Designing a minibinder against a Pseudoalteromonas diguanylate cyclase

This site on a Pseudoalteromonas diguanylate cyclase posed two chemical problems. Its strands presented nonpolar side chains to be shielded from water, while a strand edge and nearby loops presented backbone groups needing hydrogen-bond partners.

Target sequence: MHGSSRDKDKRQQKQASTSWLAILDIEHFKNINDQYGHICGDGVLLVLAQKMRHFFRSTDLIFRFGGEEFMIVFEPTDADSISNKMAEFIQLIRDTSFPFVENMTISAGLARISPYDFQIAVLESALLCKK

Starting binder: MEISLEELLEEKREVARSGSNTREESIKFVAAAALAAEESGLSREEVREFFREIIRHLPGIELLN

This is the structural model for those sequences.
């Protein structure tokens, strides 16, 4: 009986499971290169890539593009789970000691990948987890 | 809106031949490829190889894992 019908709330709790795409970049990366040199900037990129490989699952595909940007394709999951995971990663990077660089931070945007939405303009609606 | 893997690869080759490979086009292509992979039932390793193949034609993109 209880199944509840009204249990559309429970379906909502389950939340639609779809693929997600994240785009990440290092805040003020040009300033890091300008202040500390490109060898230091390259080191920051390598450490960030290594942190990403250790933090995200092996089934999450991690790409580097544009020299200083990263992209992640996640297996299907719900919006709350991916938002929480990205916020956790941003905090991890904030707490990471990078060589010579103080207070290194990243910005991330999230977008749901769906059949209704192949346009990059939809990525503007992704939340940036920095402020 | 369903796209087979072969059609997706051919579409990307055409874009690469045109010389147009903007940041936005690369992101859209990766999103489309993710949808195709989600629908295909590929194993984890097959999905990774699928992405390796399609990004060979996208200059400036590198799979890290």
């Amino acid at each position: 009986m209880h199944g509840s019908s009204r249990d559309k709330d429970k379906r909502q709790q389950k939340q639609a499971s779809t693929s997600w795409l994240a785009i990440l970049d290092i805040e003020h990366f040009k300033n890091i290169n300008d202040q500390y040199g490109h060898i230091c900037g390259d080191g920051v990129l390598l450490v960030l890539a290594q942190k990403m490989r250790h933090f995200f699952r092996s089934t999450d595909l991690i790409f580097r593009f544009g020299g200083e940007e990263f992209m992640i394709v996640f297996e299907p999951t719900d919006a709350d789970s991916i938002s929480n995971k990205m916020a956790e990663f941003i905090q991890l990077i904030r707490d990471t000691s990078f060589p010579f660089v103080e207070n290194m931070t990243i910005s991330a945007g999230l977008a749901r990948i769906s059949p209704y939405d192949f346009q990059i303009a939809v990525l503007e609606s992704a939340l940036l987890c920095k402020k | 809106m369903e796209i087979s893997l072969e059609e997706l690869l051919e579409e990307k080759r055409e874009v690469a031949r045109s010389g147009s490979n903007t940041r936005e086009e690369s992101i859209k292509f990766v999103a489309a490829a993710a949808l195709a992979a989600e629908e295909s039932g590929l194993s984890r390793e097959e999905v990774r190889e699928f992405f390796r193949e399609i990004i060979r034609h996208l200059p400036g993109i590198e799979l890290l894992n």

The 65-residue binder laid its second and third helices across the nonpolar face and paired a short strand with the target's edge. All structures and binding effects here came from computer models of the interface, not from measurement. Each step mutated the template, meaning the best design so far.

Step 1. A34E+I61P+E62Q+N65G altered the second helix and the terminal segment. Ala34 had grazed target Val73, Ile61 had covered target Phe63 and Phe65, and Glu62 and Asn65 had hydrogen-bonded to the target's backbone. The set was predicted to be very harmful. No reliable binding arrangement emerged, perhaps because proline disrupted the strand or glutamate brought charge against nonpolar surface.

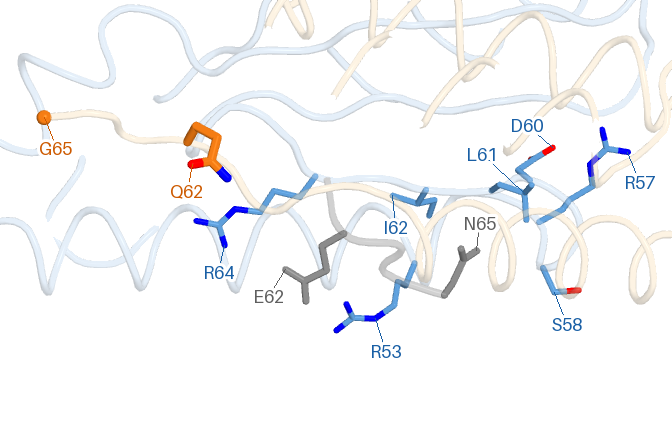
N65G and E62Q overlaid on the template's pose, with old side chains gray, new ones orange and target residues, including Asp60, Ile62 and Arg64, blue. Dashes in these pictures mark polar contacts in a single prediction; some don't hold up in repeat predictions, and the text doesn't count them.

Step 2. K28V replaced a second-helix lysine resting on target Phe118. It was predicted to be harmless but was not adopted. Valine only brushed target Glu124, suggesting that the lysine's contact was dispensable.

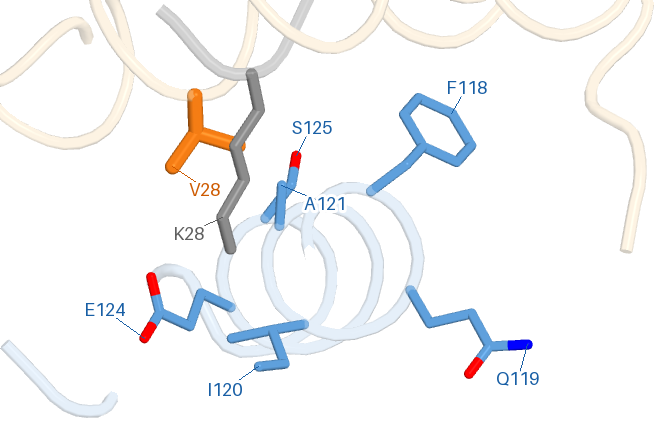
K28V near target Phe118 and Glu124.

Step 3. In M1R+A32V+R44Q+N65S, the main contacts at stake were Arg44 against target Thr59 and Asn65's hydrogen bonds to the backbone of target Asp60 and Ile62. The result was computed to be unfavorable. Gln44 kept its contact, but the shorter Ser65 lost both bonds, a possible cause.

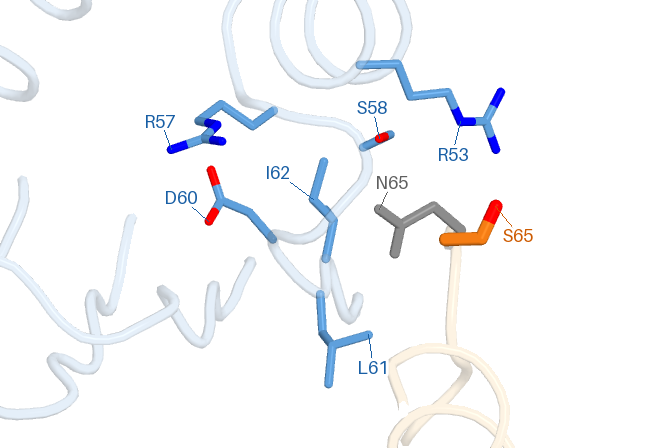
N65S beside target Asp60 and Ile62.

Step 4. E24M+I27Y+G60M+L63W enlarged two interface residues: Ile27, lying on target Leu21, Ile23 and Phe65, and Leu63, on target Phe63. This was computed to be strongly unfavorable. Tyr27 hydrogen-bonded to target Glu69 and Trp63 reached target Leu61, so contacts alone did not explain the loss, although the rings may have crowded the interface.

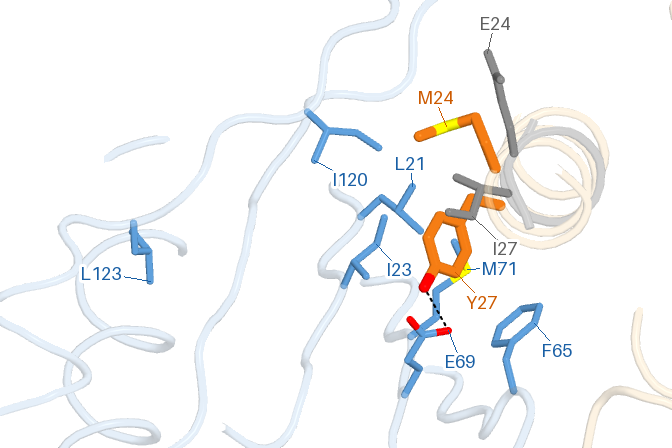
I27Y and E24M with target Ile23, Phe65, Glu69 and Ile120.

Step 5. V30E+A31S+A34I+L64M changed three helix residues facing target Met71, Ile113 and Val73, along with Leu64, which lay against target Ile62 and Phe70. The prediction was very harmful. The binder could not be placed with confidence, plausibly because Glu30 put a charge into a nonpolar contact.

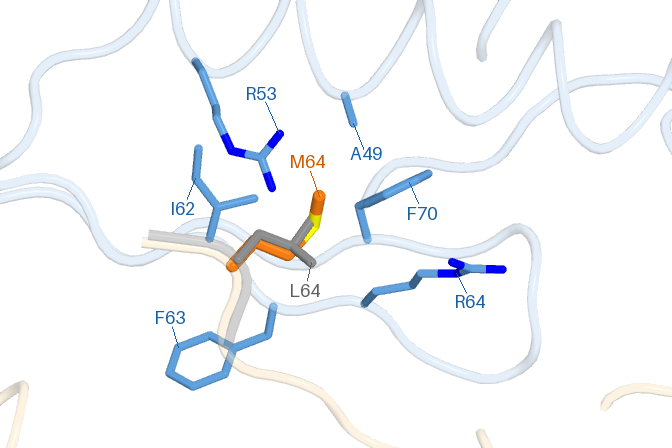
L64M with target Ile62 and Phe70.

Step 6. R23Y+F51S+L64I involved Arg23's salt bridge to target Glu69, Phe51's cover over target Leu61 and Phe63, and Leu64 at the strand edge. It was predicted to be harmful. The binder shifted, Tyr23 hydrogen-bonded to target Glu69, and Ile64 reached target Ala49. Ser51 lost target Leu61, probably leaving nonpolar surface exposed.

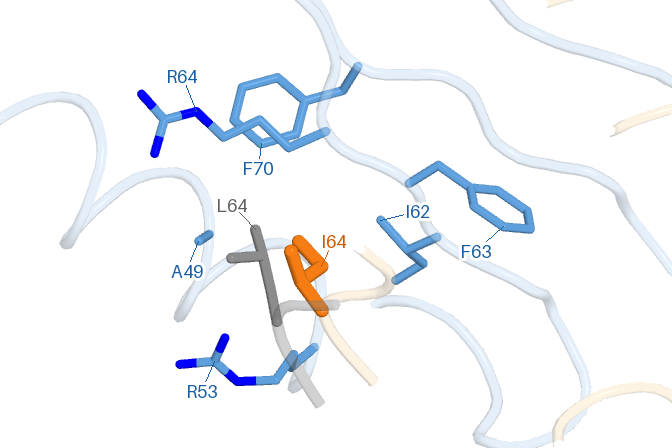
L64I among target Ala49, Arg53, Ile62 and Phe70.

Step 7. R23L+E24L+I27K+N65A replaced the salt-bridging Arg23, the noncontacting Glu24, the nonpolar anchor Ile27 and the backbone-bonding Asn65. Together they were computed to be strongly unfavorable. Lys27 took over the bridge to target Glu69 but lay against target Phe65 and Met71, where burying a charge may have been costly.

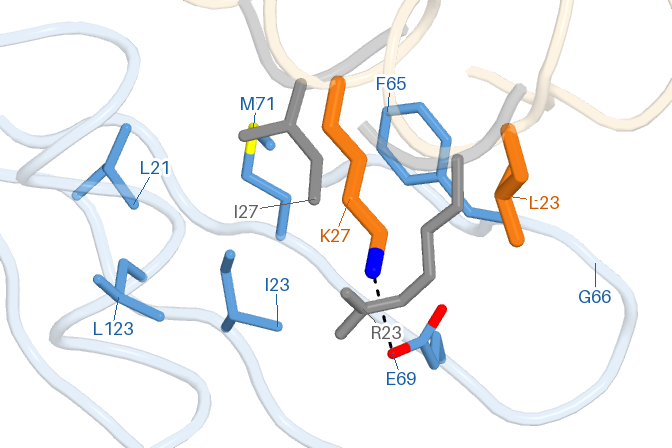
I27K and R23L near target Phe65, Glu69 and Met71.

Step 8. Before A32L+E38L+R48Y+N65E, Ala32 had no stable partner, Glu38 hydrogen-bonded to target Ser19, and Arg48 and Asn65 bonded to target backbone. The combination was predicted to be harmless, leaving the template unchanged. Leu32 met target Phe118, while Leu38 and Tyr48 met target Leu61. This packing may have offset the hydrogen bonds lost at binder positions 38 and 65.

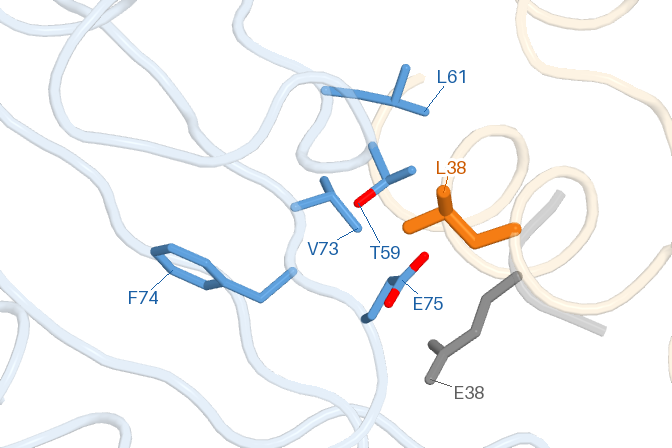
E38L near target Thr59, Leu61 and Val73, with the old binder overlaid on the new pose.

Step 9. L35E+R44Y+I55P replaced residues touching target Ser114 and Pro115, Thr59, and Phe63, respectively. It was computed to be unfavorable. Glu35 made only glancing contact, and Tyr44 moved to target Glu75 and Pro76. Pro55 kept its partner but, lacking an amide hydrogen, may have weakened the third helix.

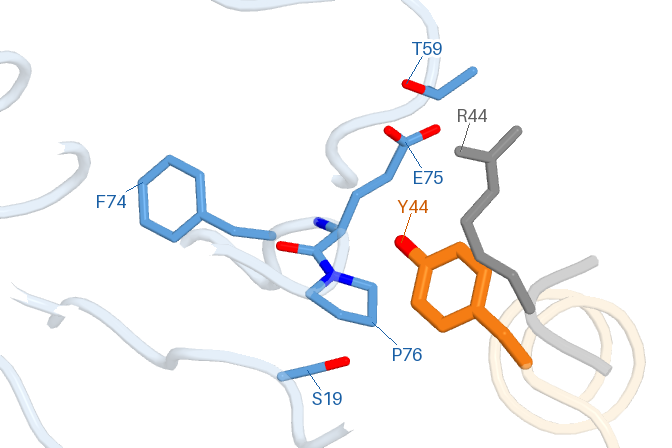
R44Y near target Thr59, Glu75 and Pro76, with the old binder overlaid on the new pose.

Step 10. E24R+K28R+L63F changed the noncontacting Glu24, Lys28 on target Phe118 and Leu63 on target Phe63. The trio was predicted to be harmful. Arg28 only skimmed its partner, while the new phenylalanine added target Leu61. The contacts offered no clear cause.

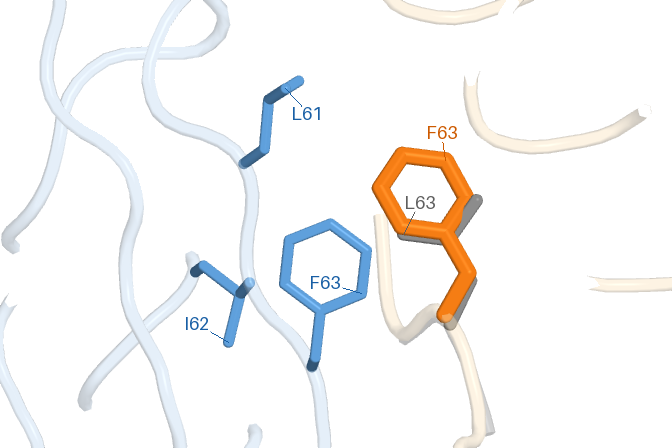
L63F against target Leu61 and Phe63.

Step 11. R23Y+E24L+L64M revisited Arg23, paired with target Glu69, its free neighbor Glu24, and Leu64 beside target Phe70. The outcome was computed to be unfavorable. Met64 retained leucine's contacts and added target Ala49, whereas Tyr23 could form no salt bridge, which may have mattered more.

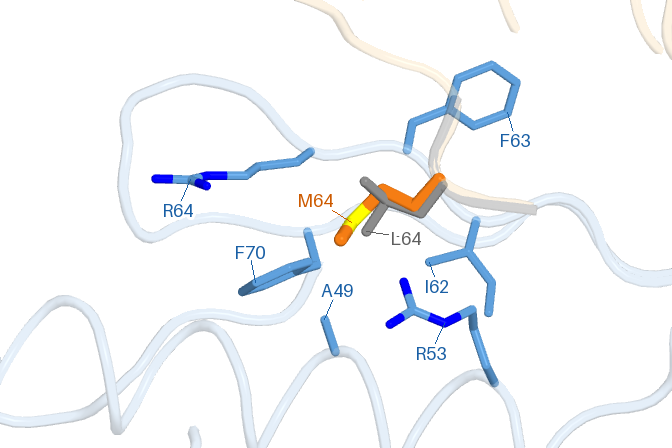
L64M among target Ala49, Ile62 and Phe70.

Step 12. E38R+R44N+L63F altered Glu38, which touched target Ser19 and Pro76, Arg44 on target Thr59, and Leu63 on target Phe63. It was predicted to be helpful and became the template. Arg38 hydrogen-bonded to the backbone of target Thr59, Val73 and Phe74, Asn44 kept its partner, and the phenylalanine again reached target Leu61. Arginine's several donors suit backbone carbonyls, a plausible source of the gain, though no mutation was isolated.

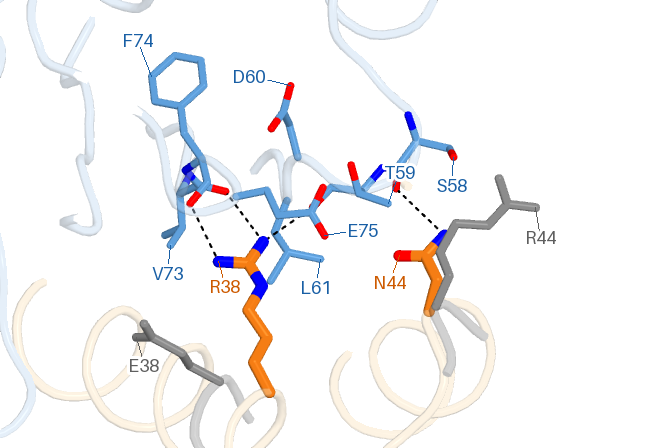
E38R and R44N with target Thr59, Val73 and Phe74.

Step 13. In E14L+S26K+R48K+I61V, Glu14 had no target partner, Ser26 touched target Phe65, Arg48 bonded to the backbone of target Ser58, and Ile61 covered target Phe63 and Phe65. The set was computed to be favorable and was carried forward. The replacements kept the same partners, leaving the gain unexplained.

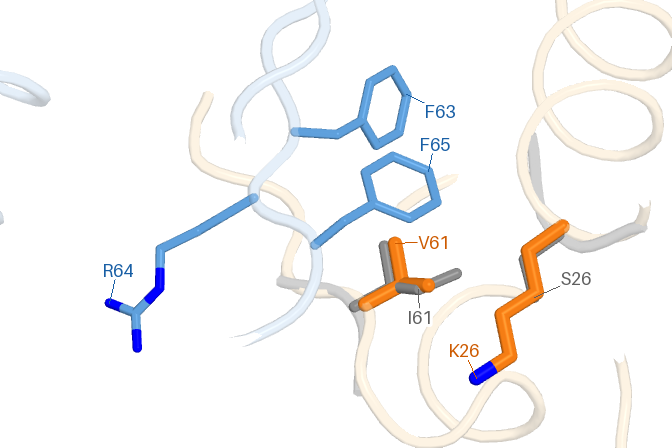
I61V and S26K beside target Phe63 and Phe65.

Step 14. V30I+L35R+N44D changed Val30 on target Phe63, Phe65 and Met71, Leu35 on target Ile113 and Ser114, and Asn44 at target Ser58 and Thr59. Predicted to be harmless, it was not retained. Arg35 lost most contact and Asp44 lost a hydrogen bond, but Ile30 preserved the central packing, which perhaps sufficed.

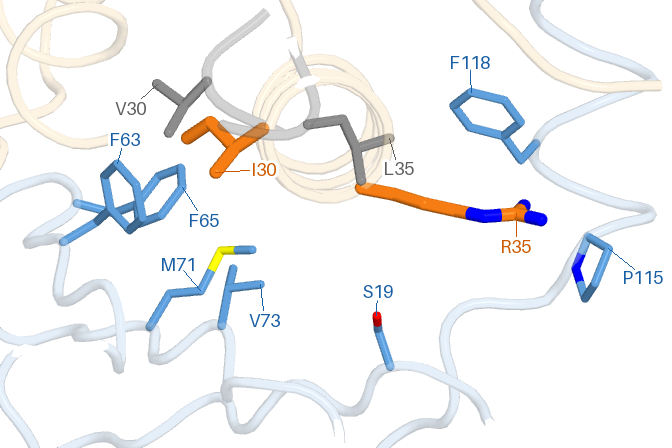
V30I and L35R with target Phe63, Phe65, Met71 and Pro115.

Step 15. A33S added a hydroxyl to a second-helix residue without lasting target contact. It was predicted to be helpful and joined the template. Ser33 had no partner either, but Arg38 now rested on target Pro76, so the effect was probably indirect.

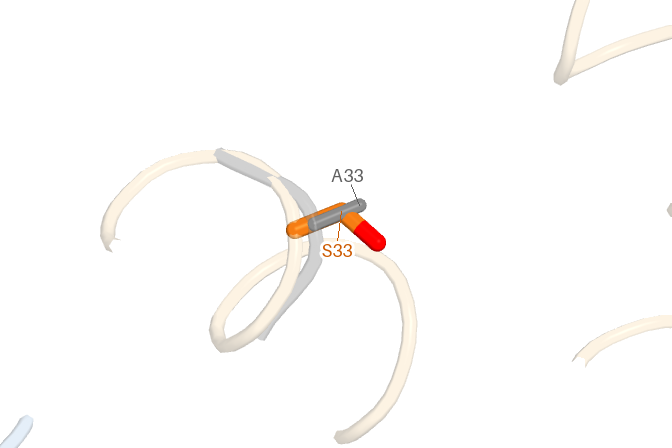
A33S, with no target residue close enough to draw.

Step 16. I55T replaced a third-helix isoleucine lying on target Phe63. It was computed to be neutral, and the template stood. Thr55 still touched the ring, presumably through its methyl group, although binder Val61 no longer did.

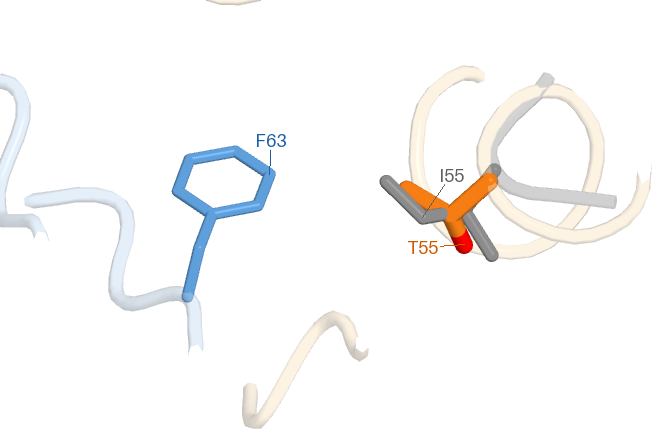
I55T beside target Phe63.

Step 17. A32Q+L35R+F51M changed the noncontacting Ala32, Leu35 on target Ile113, and Phe51 on target Leu61 and Phe63. This was computed to be unfavorable. Gln32 bonded to the backbone of target Ser114 and Arg35 added target Pro115, but Met51 lost target Leu61. Serine had done likewise in step 6, suggesting that the broad ring mattered.

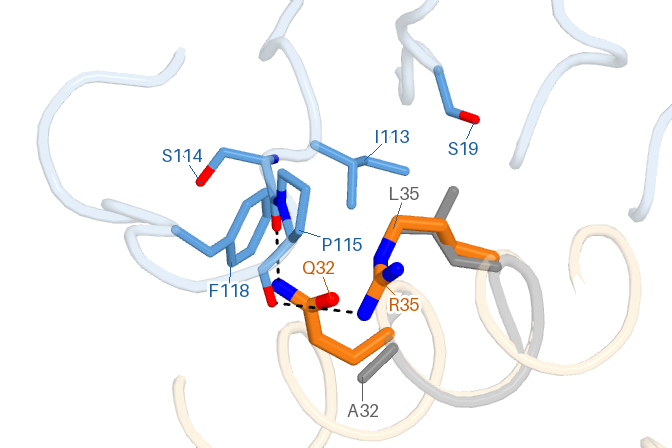
L35R and A32Q near target Ile113, Ser114 and Pro115.

Step 18. K28R alone exchanged the lysine on target Phe118 for another cation. It was predicted to be harmless and was not kept. Arg28 added a hydrogen bond to that residue's backbone, possibly offset by Leu35 losing target Ile113.

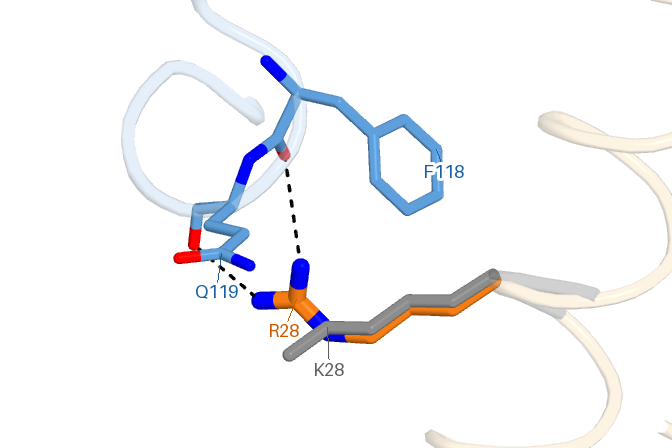
K28R with target Phe118 and Gln119.

The best design came from step 15 and carried E14L+S26K+A33S+E38R+R44N+R48K+I61V+L63F. It was computed to be far more favorable than the start, with a confidently modelled interface.

Final binder: MEISLEELLEEKRLVARSGSNTREEKIKFVAASALAARESGLSNEEVKEFFREIIRHLPGVEFLN

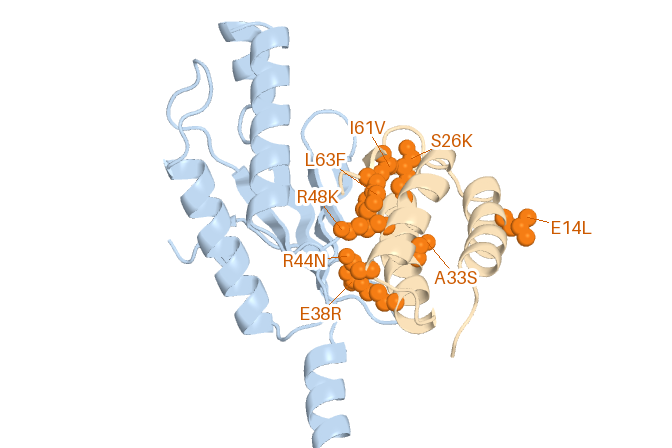
The final complex, with the target pale blue, the binder pale orange and side chains that differ from the start as orange spheres.

The predictions favored nonpolar cover for target Leu61, Phe63, Phe65 and Met71, supplied by branched aliphatic side chains at binder positions 27, 30 and 61 and phenylalanines at 51 and 63. Around that core they favored polar pairing: binder Glu62 and Leu64 bonded backbone to backbone along the strand edge, Arg23 bridged to target Glu69, and Arg38, Lys48 and Asn65 hydrogen-bonded to target backbone. Serine was preferred to alanine at binder position 33, while 28 and 55 tolerated some change.

The predictions disfavored designs with charge at binder position 27 or 30, tyrosine at 27, tryptophan at 63, proline in the third helix or strand, or replacements of Arg23, Glu24, Phe51 or Leu64. Those mutations always came with others, so each warning remained an inference.